# Antibody variants against a bacterial DUF433 protein

The target, a bacterial DUF433 domain-containing protein: MVQPNLIIRDHEILGGTPVFAGTRVPVQTLFDYLEGGYSLQEFLDDFPTVHRDQAVGVLEQLKQMLLTQPV

The starting antibody Fv: VH: QVQLVQSGAEVKKPGSSVKVSCKASGGSFANRVLSWVRQAPGQGLEYLGEVIPKIQKTNYNKKFKGRVTITADKSTSTAYMELSSLRSEDTAVYYCARLDNDDGENGYAEQYWGQGTMVTVSS VL: DVVMTQSPLSLPVTLGQPASISCRSSQSLRLSPDDTELNWFQQRPGQSPRRLIYKVSNRDSGVPDRFSGSGSGTDFTLKISRVEAEDVGVYYCMQDLNLPATFGQGTKLEIK

The two are predicted to dock like this:
């Protein structure tokens, strides 16, 4: 599977906070939403510059790390 | 349609704290960034910080060295900005604002400003 | 912090004539190829600020089309094609790409 750049760390964008590529939205915000009991769709509605494929792509990368590596 | 109404003017002594409220009506509150900006008399605009009320996520201008605390109460649609250890140079008008600029296919390029709250810090 | 430098700081203009305000940032404000995080605000005397332009060139709702923004990278311009009496006030550029968000010094527009 080809995974494009989903996350950018650039010192000139939010001080190097990991963001979804092409946005100012921290990747942490997706996890804050999910951990706060909000759906993926609610996150996407609130941050429309983030495409669904980017958010799902991050979740898929995490899933693959967990399923293919020791905890 | 959204209206932001701020609390009234305050006069404070150096070393004390002030807490300014910003009540939203006429639209959704929790899902967008609410920012605080100040303006000293005869001076320009200065960013203080922001909150996303839904997740209580805050960002602060480091210039204030932790003197600023921004909170939000979703049940009352009210944000608060507290500035502690007040100094005379903190005398300013304090504004809350919602400045959305996500203009994608269904984006939210909206803006709303509170009327401002004068805070005077004097001996 | 990103430094935003405006010129001129005082701008007397004859009614009906064009006006131009320059803004320079200490770093590139480009987020992506088509997204540069430079905004313009207007503050009329005695009023709250109002955003005129976001992402370099997009007018906010209700902003007259005599206002336009342009520029790229670190150099930006706000233009008013024909100044009207209601345009009196102070104009600020602002970046919100990097924390903290920062404003220029302001340009005071006056009718001479």
């Amino acid at each position: 599977m080809v995974q494009p750049n989903l996350i950018i760390r650039d010192h000139e964008i939010l001080g190097g906070t990991p963001v979804f590529a092409g946005t100012r939205v921290p990747v942490q915000t997706l996890f804050d939403y999910l951990e706060g009991g909000y759906s993926l769709q609610e996150f996407l509605d609130d941050f429309p510059t983030v495409h669904r494929d980017q958010a799902v792509g991050v979740l898929e990368q995490l899933k693959q790390m967990l399923l293919t590596q020791p905890v | 349609q959204v209206q932001l109404v701020q609390s009234g003017a305050e006069v404070k002594k150096p070393g004390s704290s002030v807490k300014v409220s910003c009540k939203a009506s006429g639209g959704s509150f929790a899902n967008r960034v609410l920012s605080w900006v100040r303006q000293a008399p005869g001076q320009g605009l200065e960013y203080l910080g922001e909150v996303i009320p839904k997740i209580q996520k805050t960002n602060y201008n480091k210039k204030f060295k932790g003197r600023v605390t921004i909170t939000a109460d979703k049940s009352t649609s009210t944000a608060y900005m507290e500035l502690s250890s007040l100094r005379s140079e903190d005398t300013a008008v304090y504004y809350c604002a919602r400045l959305d600029n996500d203009d994608g296919e269904n984006g939210y390029a909206e803006q709303y400003w509170g009327q401002g709250t004068m805070v005077t810090v004097s001996s | 912090d990103v430094v935003m430098t405006q010129s001129p700081l005082s701008l007397p203009v004859t009614l009906g004539q064009p006006a131009s305000i320059s803004c320079r940032s200490s770093q590139s404000l480009r987020l992506s190829p088509d997204d540069t995080e430079l905004n313009w605000f207007q503050q009329r005397p005695g009023q709250s600020p109002r955003r005129l332009i976001y992402k370099v060139s997009n007018r906010d709702s209700g902003v007259p089309d005599r206002f336009s923004g342009s520029g790229s990278g670190t150099d930006f311009t706000l233009k008013i094609s024909r100044v009207e009496a209601e345009d009196v006030g102070v104009y600020y550029c602002m970046q919100d790409l990097n924390l903290p968000a920062t404003f220029g010094q302001g340009t005071k527009l006056e009718i001479k």

In the starting design, the light chain meets target loops spanning His11 to Gly15 and Gly22 to Arg24. The heavy chain meets the target's helical Asp32, Tyr33 and Asp46, along with loop residues Tyr38 and Phe47.

All structures and binding outcomes here are computed predictions, and none is measured. Antibody residues are marked heavy-chain or light-chain and numbered sequentially along each chain; unmarked residues belong to the target.

## 1. Heavy-chain S28K and K57L

Do these mutations make the antibody stickier to the target? No, it is predicted to be less sticky, so the starting design stays.

Heavy-chain Ser28 in CDR-H1 has no lasting contact, and heavy-chain Lys57 in CDR-H2 only grazes Asp32. The variant cannot be placed reliably on the target, and such sparse contacts do not explain why.

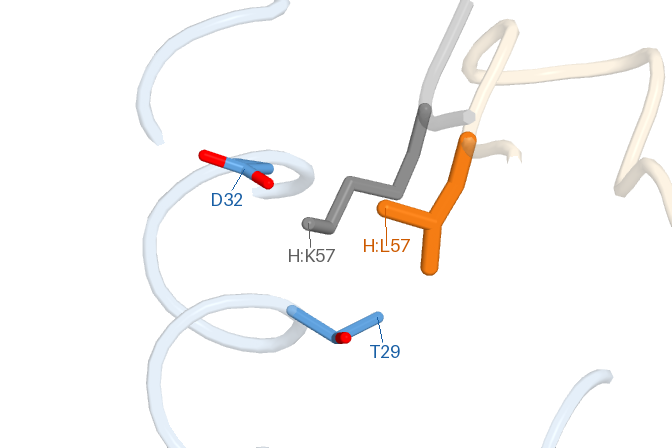
Heavy-chain K57L near Thr29 and Asp32, with the old side chain gray, the new one orange and target residues blue. The close-ups each come from a single predicted structure, whose polar contacts are dashed; the description keeps to bonds found in a majority of the models.

## 2. Light-chain L31Q and E37V

Is this pair deleterious to binding? Yes, predicted binding is far weaker, and the pair is dropped.

In CDR-L1, light-chain Leu31 nestles against Ile13, Gly22, Thr23 and Arg24, while light-chain Glu37 forms a salt bridge with Arg24. The variant has no dependable binding geometry. A polar glutamine may suit the leucine's niche poorly, though either mutation could be responsible.

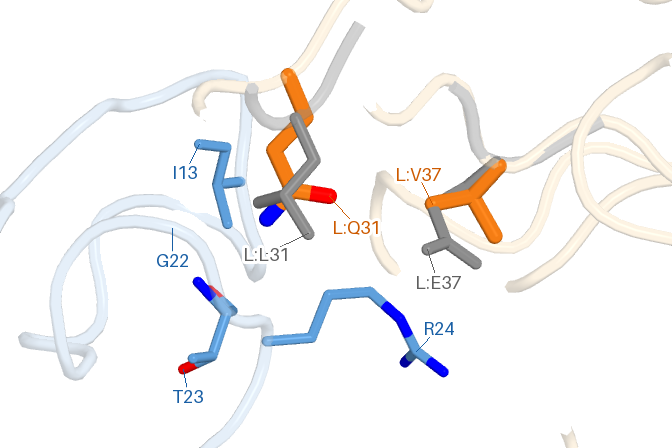
Light-chain L31Q and E37V, overlaid on the earlier pose, with Ile13, Gly22, Thr23 and Arg24.

## 3. Heavy-chain K57S

Does this variant bind more tightly than the best design so far? Yes, it is predicted to bind more tightly, and it is carried forward.

The serine just brushes Asp32, as the lysine does. A small, uncharged side chain may sit more easily at this edge, but the contacts do not account for the gain.

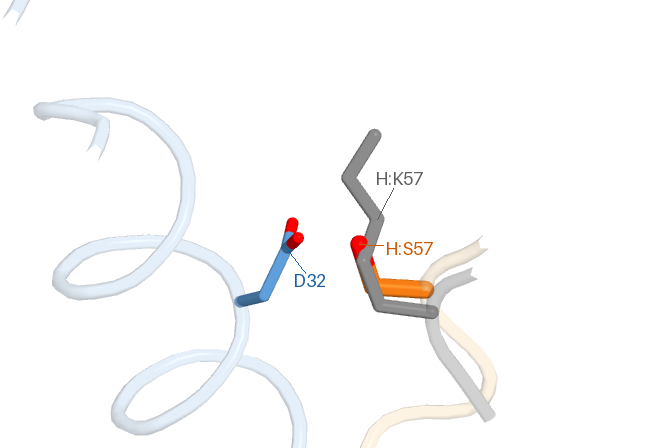
Heavy-chain K57S beside Asp32.

## 4. Light-chain N98P and L99V

Are these mutations good or bad news for binding? Bad news: predicted binding suffers greatly, and neither is kept.

In CDR-L3, light-chain Asn98 hydrogen-bonds to the backbone of His11 and Gly15, and light-chain Leu99 rests on Leu14. Proline lacks the amide side chain and valine has less reach than leucine. Either could explain why no clear bound arrangement emerges.

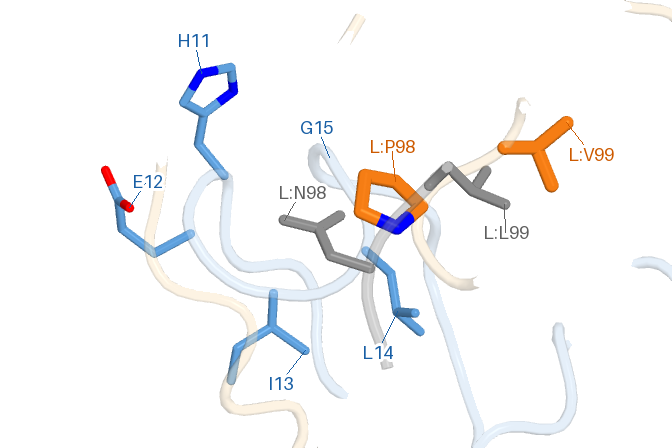
Light-chain N98P and L99V with the target loop from His11 to Gly15.

## 5. Heavy-chain R32F and S57N, light-chain D96G

Is it true that this variant binds more poorly than the best design so far? Yes, far more poorly in the prediction, so it is set aside.

Heavy-chain Arg32 and Ser57 only skim Asp46 and Asp32, respectively, while the backbone of light-chain Asp96 hydrogen-bonds to Arg24. The variant's placement is uncertain. Glycine might loosen CDR-L3, but the three effects cannot be separated.

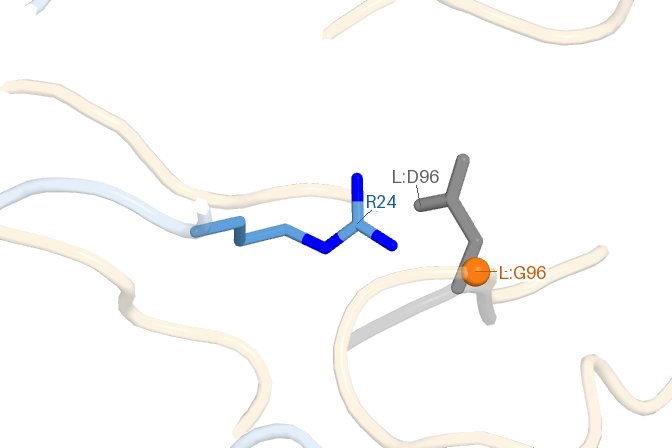
Light-chain D96G, overlaid on the earlier pose, with Arg24.

## 6. Heavy-chain G107E, light-chain S32N

Does this pair make the antibody stickier? Yes, it is modelled as stickier, and both mutations are kept.

Light-chain Ser32 hardly reaches Gly22, whereas the longer asparagine hydrogen-bonds to its backbone. Heavy-chain position 107 in CDR-H3 has no stable contact before or after. The new bond is a plausible cause, although it is not tested alone.

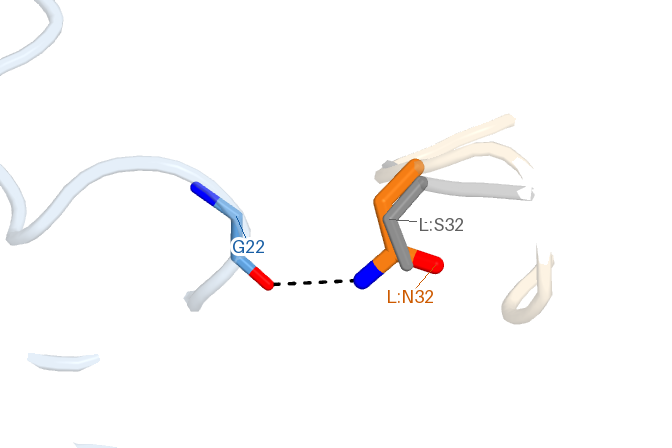
Light-chain S32N beside Gly22.

## 7. Heavy-chain K54F

Is this mutation deleterious to binding? Yes, it is predicted to be highly deleterious, so lysine stays.

Heavy-chain Lys54 in CDR-H2 lies against Tyr33 and Tyr38, hydrogen-bonds to Tyr38 through its backbone, and forms a salt bridge with Asp46. Phenylalanine yields no trustworthy complex. The site probably prefers lysine's slender hydrocarbon stem and positive tip to a rigid, neutral ring.

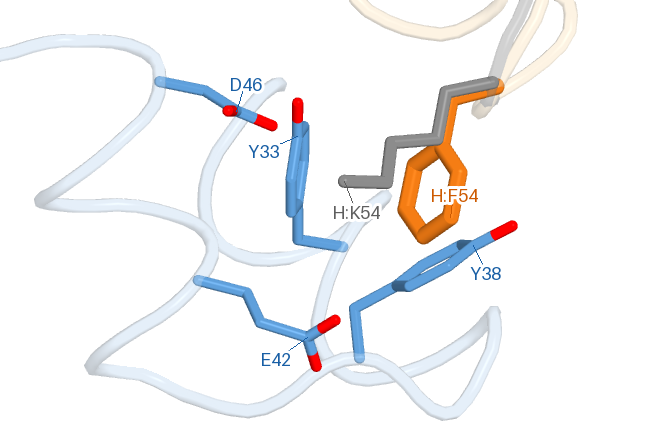
Heavy-chain K54F, overlaid on the earlier pose, with Tyr33, Tyr38, Glu42 and Asp46.

## 8. Heavy-chain I55L, light-chain L31V

Does this variant bind more tightly than the best design so far? No, it is predicted to bind much less tightly and is discarded.

Heavy-chain Ile55 presses against Asp32 and Tyr33, and light-chain Leu31 spans Ile13 and the Gly22 to Arg24 loop. Both replacements remain hydrophobic, yet the variant finds no settled position. Length or branching seems to matter at one or both sites.

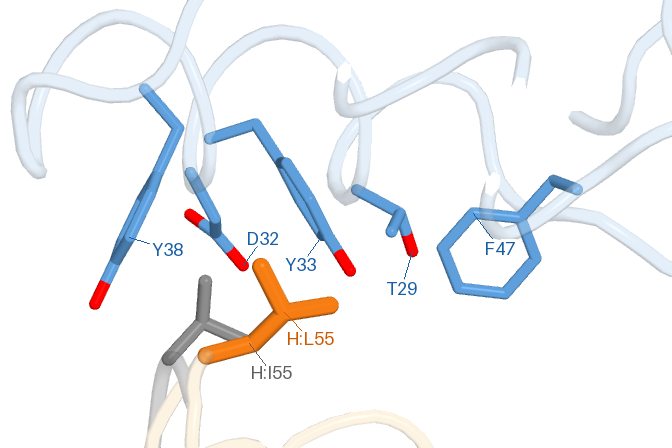
Heavy-chain I55L, overlaid on the earlier pose, with Asp32, Tyr33, Tyr38 and their neighbours.

## 9. Light-chain L31Q and N32R

Is this pair good or bad news for binding? Bad news: computed binding falls steeply, and the pair is left behind.

Glutamine puts a polar group where light-chain Leu31 meets Ile13. Arginine replaces the short amide linking light-chain Asn32 to the Gly22 backbone. Either may disturb CDR-L1, but the complex is too uncertain to show new contacts.

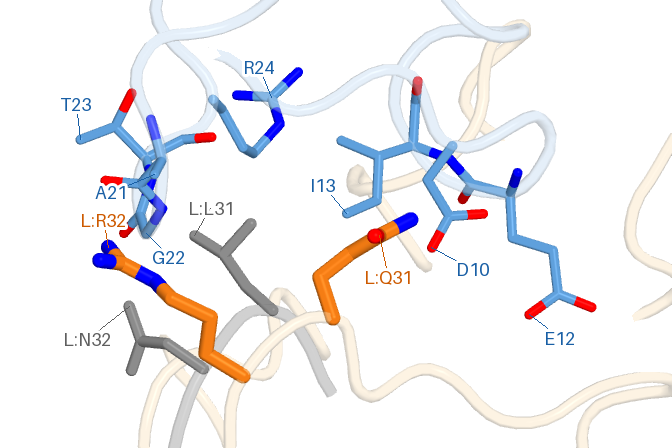
Light-chain L31Q and N32R, overlaid on the earlier pose, with target residues including Ile13, Gly22 and Arg24.

## 10. Light-chain L31N

Is it true that this variant binds more poorly? Yes, it is expected to bind far more poorly, so leucine remains.

Here light-chain Leu31 changes alone, and that is enough to leave the complex ill-defined. Asparagine is roughly similar in shape but polar, which suggests that the niche formed by Ile13, Gly22, Thr23 and Arg24 needs hydrophobic packing.

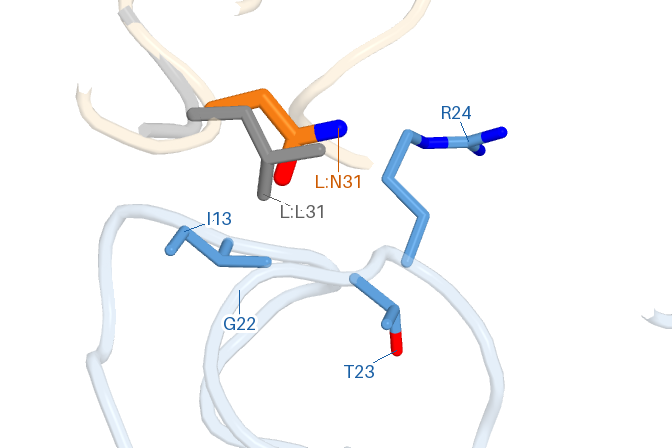
Light-chain L31N, overlaid on the earlier pose, with Ile13, Gly22, Thr23 and Arg24.

## 11. Heavy-chain K54V, light-chain E37L

Do these mutations make the antibody stickier? No, it is predicted to be far less sticky, and the variant is dropped.

Valine lacks the reach and charge with which heavy-chain Lys54 engages Tyr33, Tyr38 and Asp46. Light-chain Glu37 at this stage simply leans on Arg24. No reliable complex results; losing the lysine is a likely cause, given variant 7.

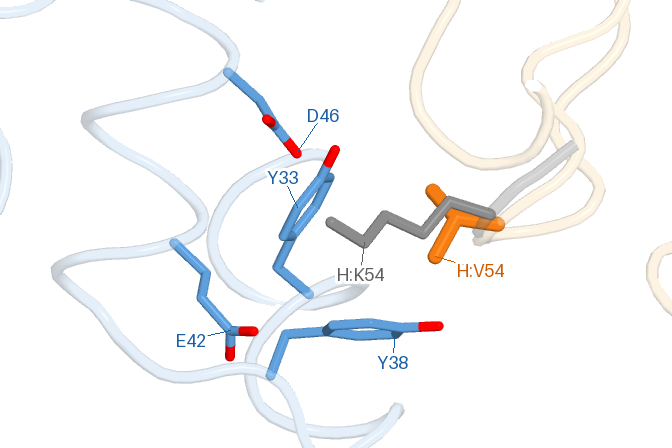
Heavy-chain K54V with Tyr33, Tyr38, Glu42 and Asp46.

## 12. Heavy-chain K54G, I55D and D103N

Is this trio deleterious to binding? Yes, severely so in the prediction, and none is retained.

Glycine removes the side chain joining heavy-chain Lys54 to Asp46. Aspartate replaces hydrophobic heavy-chain Ile55 beside Asp32, where like charges may repel. Heavy-chain Asp103 only grazes Pro48 and Thr49. The CDR-H2 mutations look more disruptive, but the variant's own contacts are unresolved.

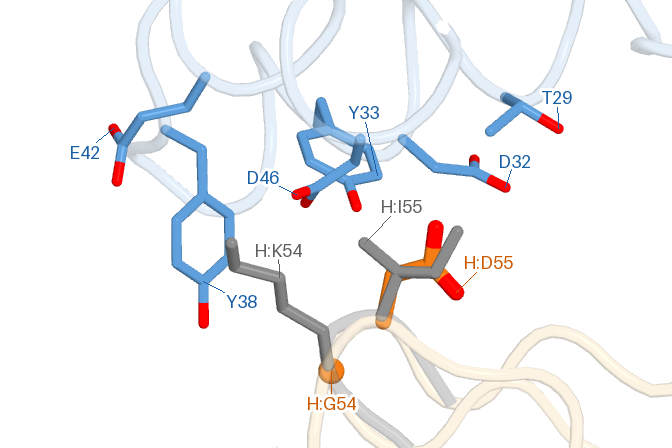
Heavy-chain K54G and I55D, overlaid on the earlier pose, with target residues including Asp32, Tyr33, Tyr38 and Asp46.

## 13. Heavy-chain D103T, light-chain L97R

Does this variant bind more tightly than the best design so far? No, its modelled binding is much looser, and it goes no further.

Light-chain Leu97 sits against Ile13 and Arg24 and shares a backbone hydrogen bond with Leu14. Arginine would bring positive charge next to Arg24. That may matter more than altering the faint contact of heavy-chain Asp103 with Pro48 and Thr49, though no firm geometry confirms it.

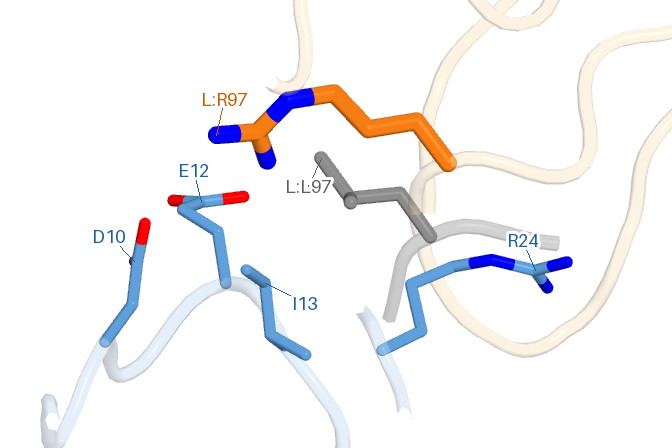
Light-chain L97R with Asp10, Glu12, Ile13 and Arg24.

## 14. Heavy-chain N31Q, K54T and G104R

Are these mutations good or bad news for binding? Bad news: predicted binding drops sharply, and all are discarded.

Heavy-chain Asn31 in CDR-H1 hydrogen-bonds to Asp46, the salt-bridge partner of heavy-chain Lys54. Heavy-chain Gly104 has no persistent contact. The variant cannot be positioned with confidence, perhaps because both links to Asp46 change together.

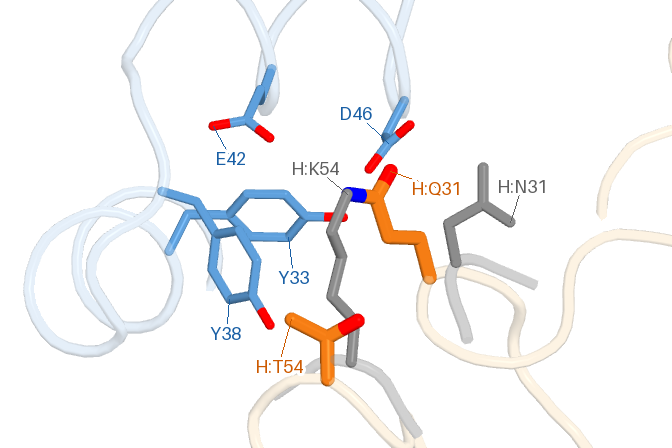
Heavy-chain K54T and N31Q, overlaid on the earlier pose, with Tyr33, Tyr38, Glu42 and Asp46.

## 15. Heavy-chain D103S and E105P

Is it true that this variant binds more poorly? No, it is predicted to bind more strongly and becomes the best design so far.

Heavy-chain Ser103 settles against Phe47, whereas the aspartate only brushes Pro48 and Thr49. Heavy-chain Pro105 lightly meets Pro48, replacing a glutamate with no regular partner. Elsewhere, heavy-chain Asp102 gains a salt bridge with Arg24, and light-chain Asn98 a hydrogen bond to the Glu12 backbone. A stiffer, less acidic CDR-H3 may fit better here, but neither mutation can take sole credit.

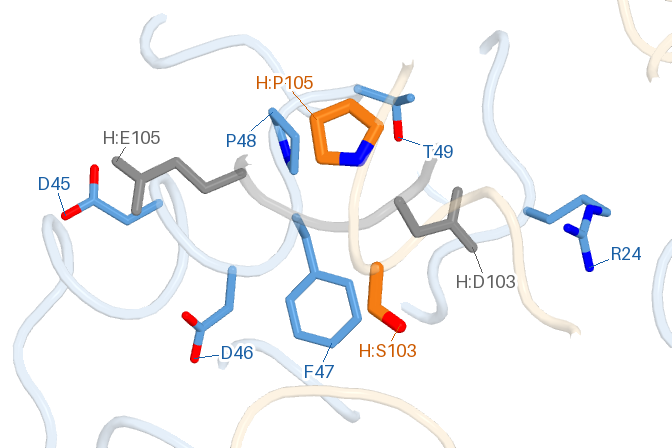
Heavy-chain D103S and E105P with Arg24 and the target stretch from Asp45 to Thr49.

## 16. Heavy-chain I55Y and P105V

Does this pair make the antibody stickier? No, it is computed to be far less sticky, and neither mutation is kept.

Heavy-chain Ile55 fits against Asp32, Tyr33 and Tyr38, where tyrosine may be too bulky. Valine removes the backbone constraint of heavy-chain Pro105 near Pro48. Either could underlie the lack of a convincing complex.

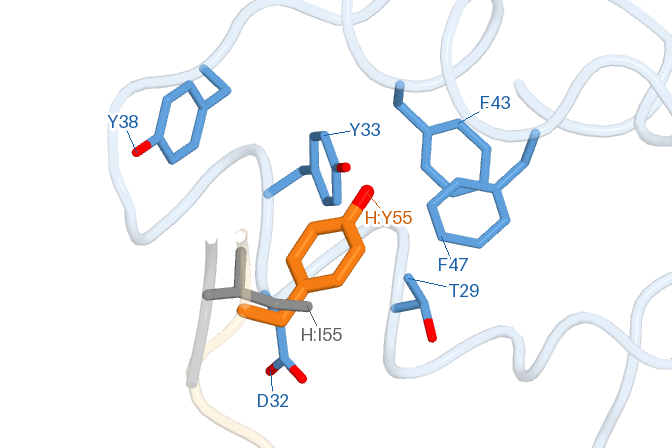
Heavy-chain I55Y, overlaid on the earlier pose, with target residues including Asp32, Tyr33, Tyr38 and Phe47.

## 17. Heavy-chain S103D and N106S, light-chain E37L

Is this trio deleterious to binding? No, it is predicted to be advantageous, and all three are carried forward.

Heavy-chain position 103 returns to aspartate and shifts from Phe47 to Thr49, while heavy-chain Pro105 now rests on Asp46. Heavy-chain position 106 has no sustained contact either way. Light-chain Leu37 keeps the glutamate's packing against Arg24 without its salt bridge.

Heavy-chain Asp102 and light-chain Asp96 also lose their salt bridges to Arg24. Charge pairing there therefore seems dispensable, although the source of the gain is unclear.

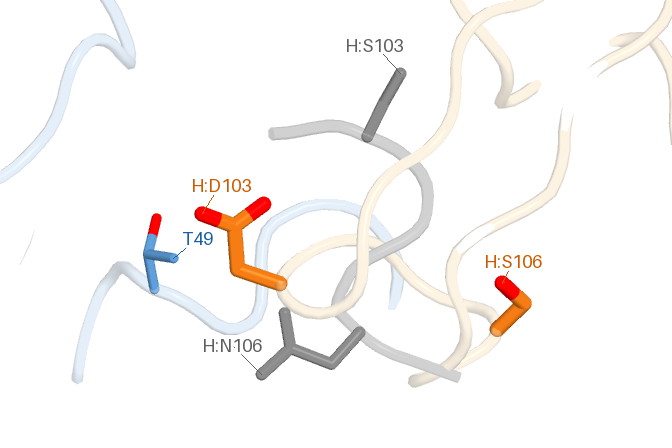
Heavy-chain S103D and N106S with Thr49, the old antibody overlaid on the new pose.

## 18. Light-chain L31I and N98V

Does this variant bind more tightly than the best design so far? No, it is predicted to bind far less tightly and is set aside.

Light-chain Ile31 still meets Gly22, Thr23 and Arg24 but misses Ile13. Light-chain Val98 still touches Glu12 but loses the asparagine's hydrogen bonds to the backbone of His11, Glu12, Leu14 and Gly15. Light-chain Gln27 and Leu97 also lose their bonds to the backbone of Glu12 and Leu14, respectively. Together, the mutations appear to loosen the hold on this whole loop.

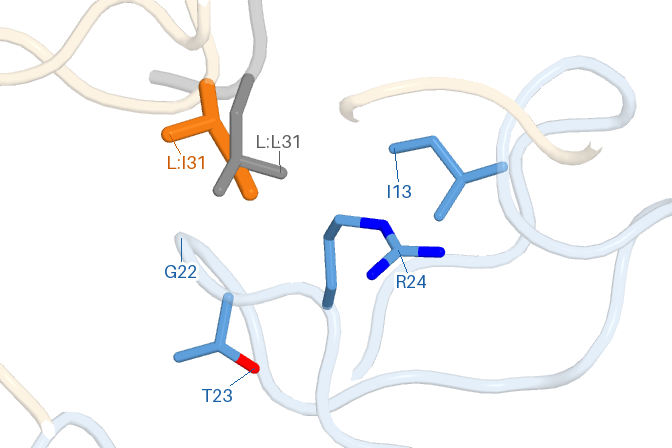
Light-chain L31I with Ile13, Gly22, Thr23 and Arg24.

## Which design comes out best?

Variant 17 does, with a confidently modelled interface and far better predicted binding than the start. It carries heavy-chain K57S, E105P, N106S and G107E, and light-chain S32N and E37L.

Its sequence: VH: QVQLVQSGAEVKKPGSSVKVSCKASGGSFANRVLSWVRQAPGQGLEYLGEVIPKIQSTNYNKKFKGRVTITADKSTSTAYMELSSLRSEDTAVYYCARLDNDDGPSEYAEQYWGQGTMVTVSS VL: DVVMTQSPLSLPVTLGQPASISCRSSQSLRLNPDDTLLNWFQQRPGQSPRRLIYKVSNRDSGVPDRFSGSGSGTDFTLKISRVEAEDVGVYYCMQDLNLPATFGQGTKLEIK

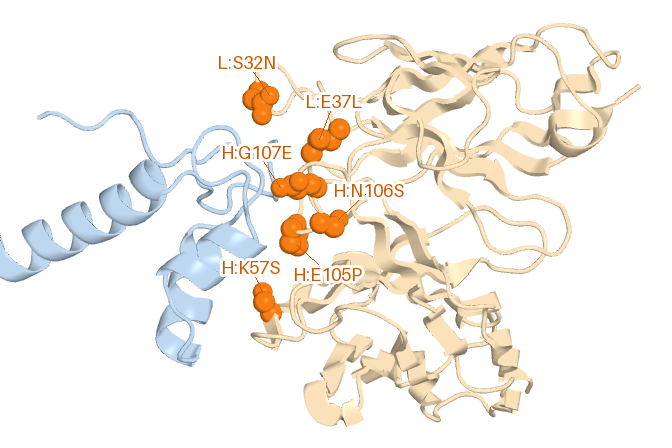
The whole final complex, with the target pale blue, the antibody pale orange and side chains that differ from the start as orange spheres.

## What does this target want from a binder?

At the target's loops, the predictions favor close hydrophobic packing alongside hydrogen bonds to exposed backbone. Light-chain Leu31, Leu97 and Leu99 cover Ile13 and Leu14, while the short amides of light-chain Asn98 and Asn32 engage the His11 to Gly15 loop and Gly22, respectively. Arg24 accepts packing from light-chain Leu37 without a salt bridge.

Around Tyr33, Tyr38 and Asp46, they favor the long, positive heavy-chain Lys54, with hydrophobic heavy-chain Ile55 beside it and heavy-chain Asn31 bonded to Asp46. At the rim, serine outperforms lysine at heavy-chain position 57, and heavy-chain Pro105 belongs to a favorable combination.

The clearest things to avoid, each tested alone, are a polar asparagine at light-chain position 31 and an aromatic phenylalanine at heavy-chain position 54. The predictions also disfavor every variant that replaces heavy-chain Ile55 or light-chain Leu97 or Asn98, though that evidence comes only from combined mutations.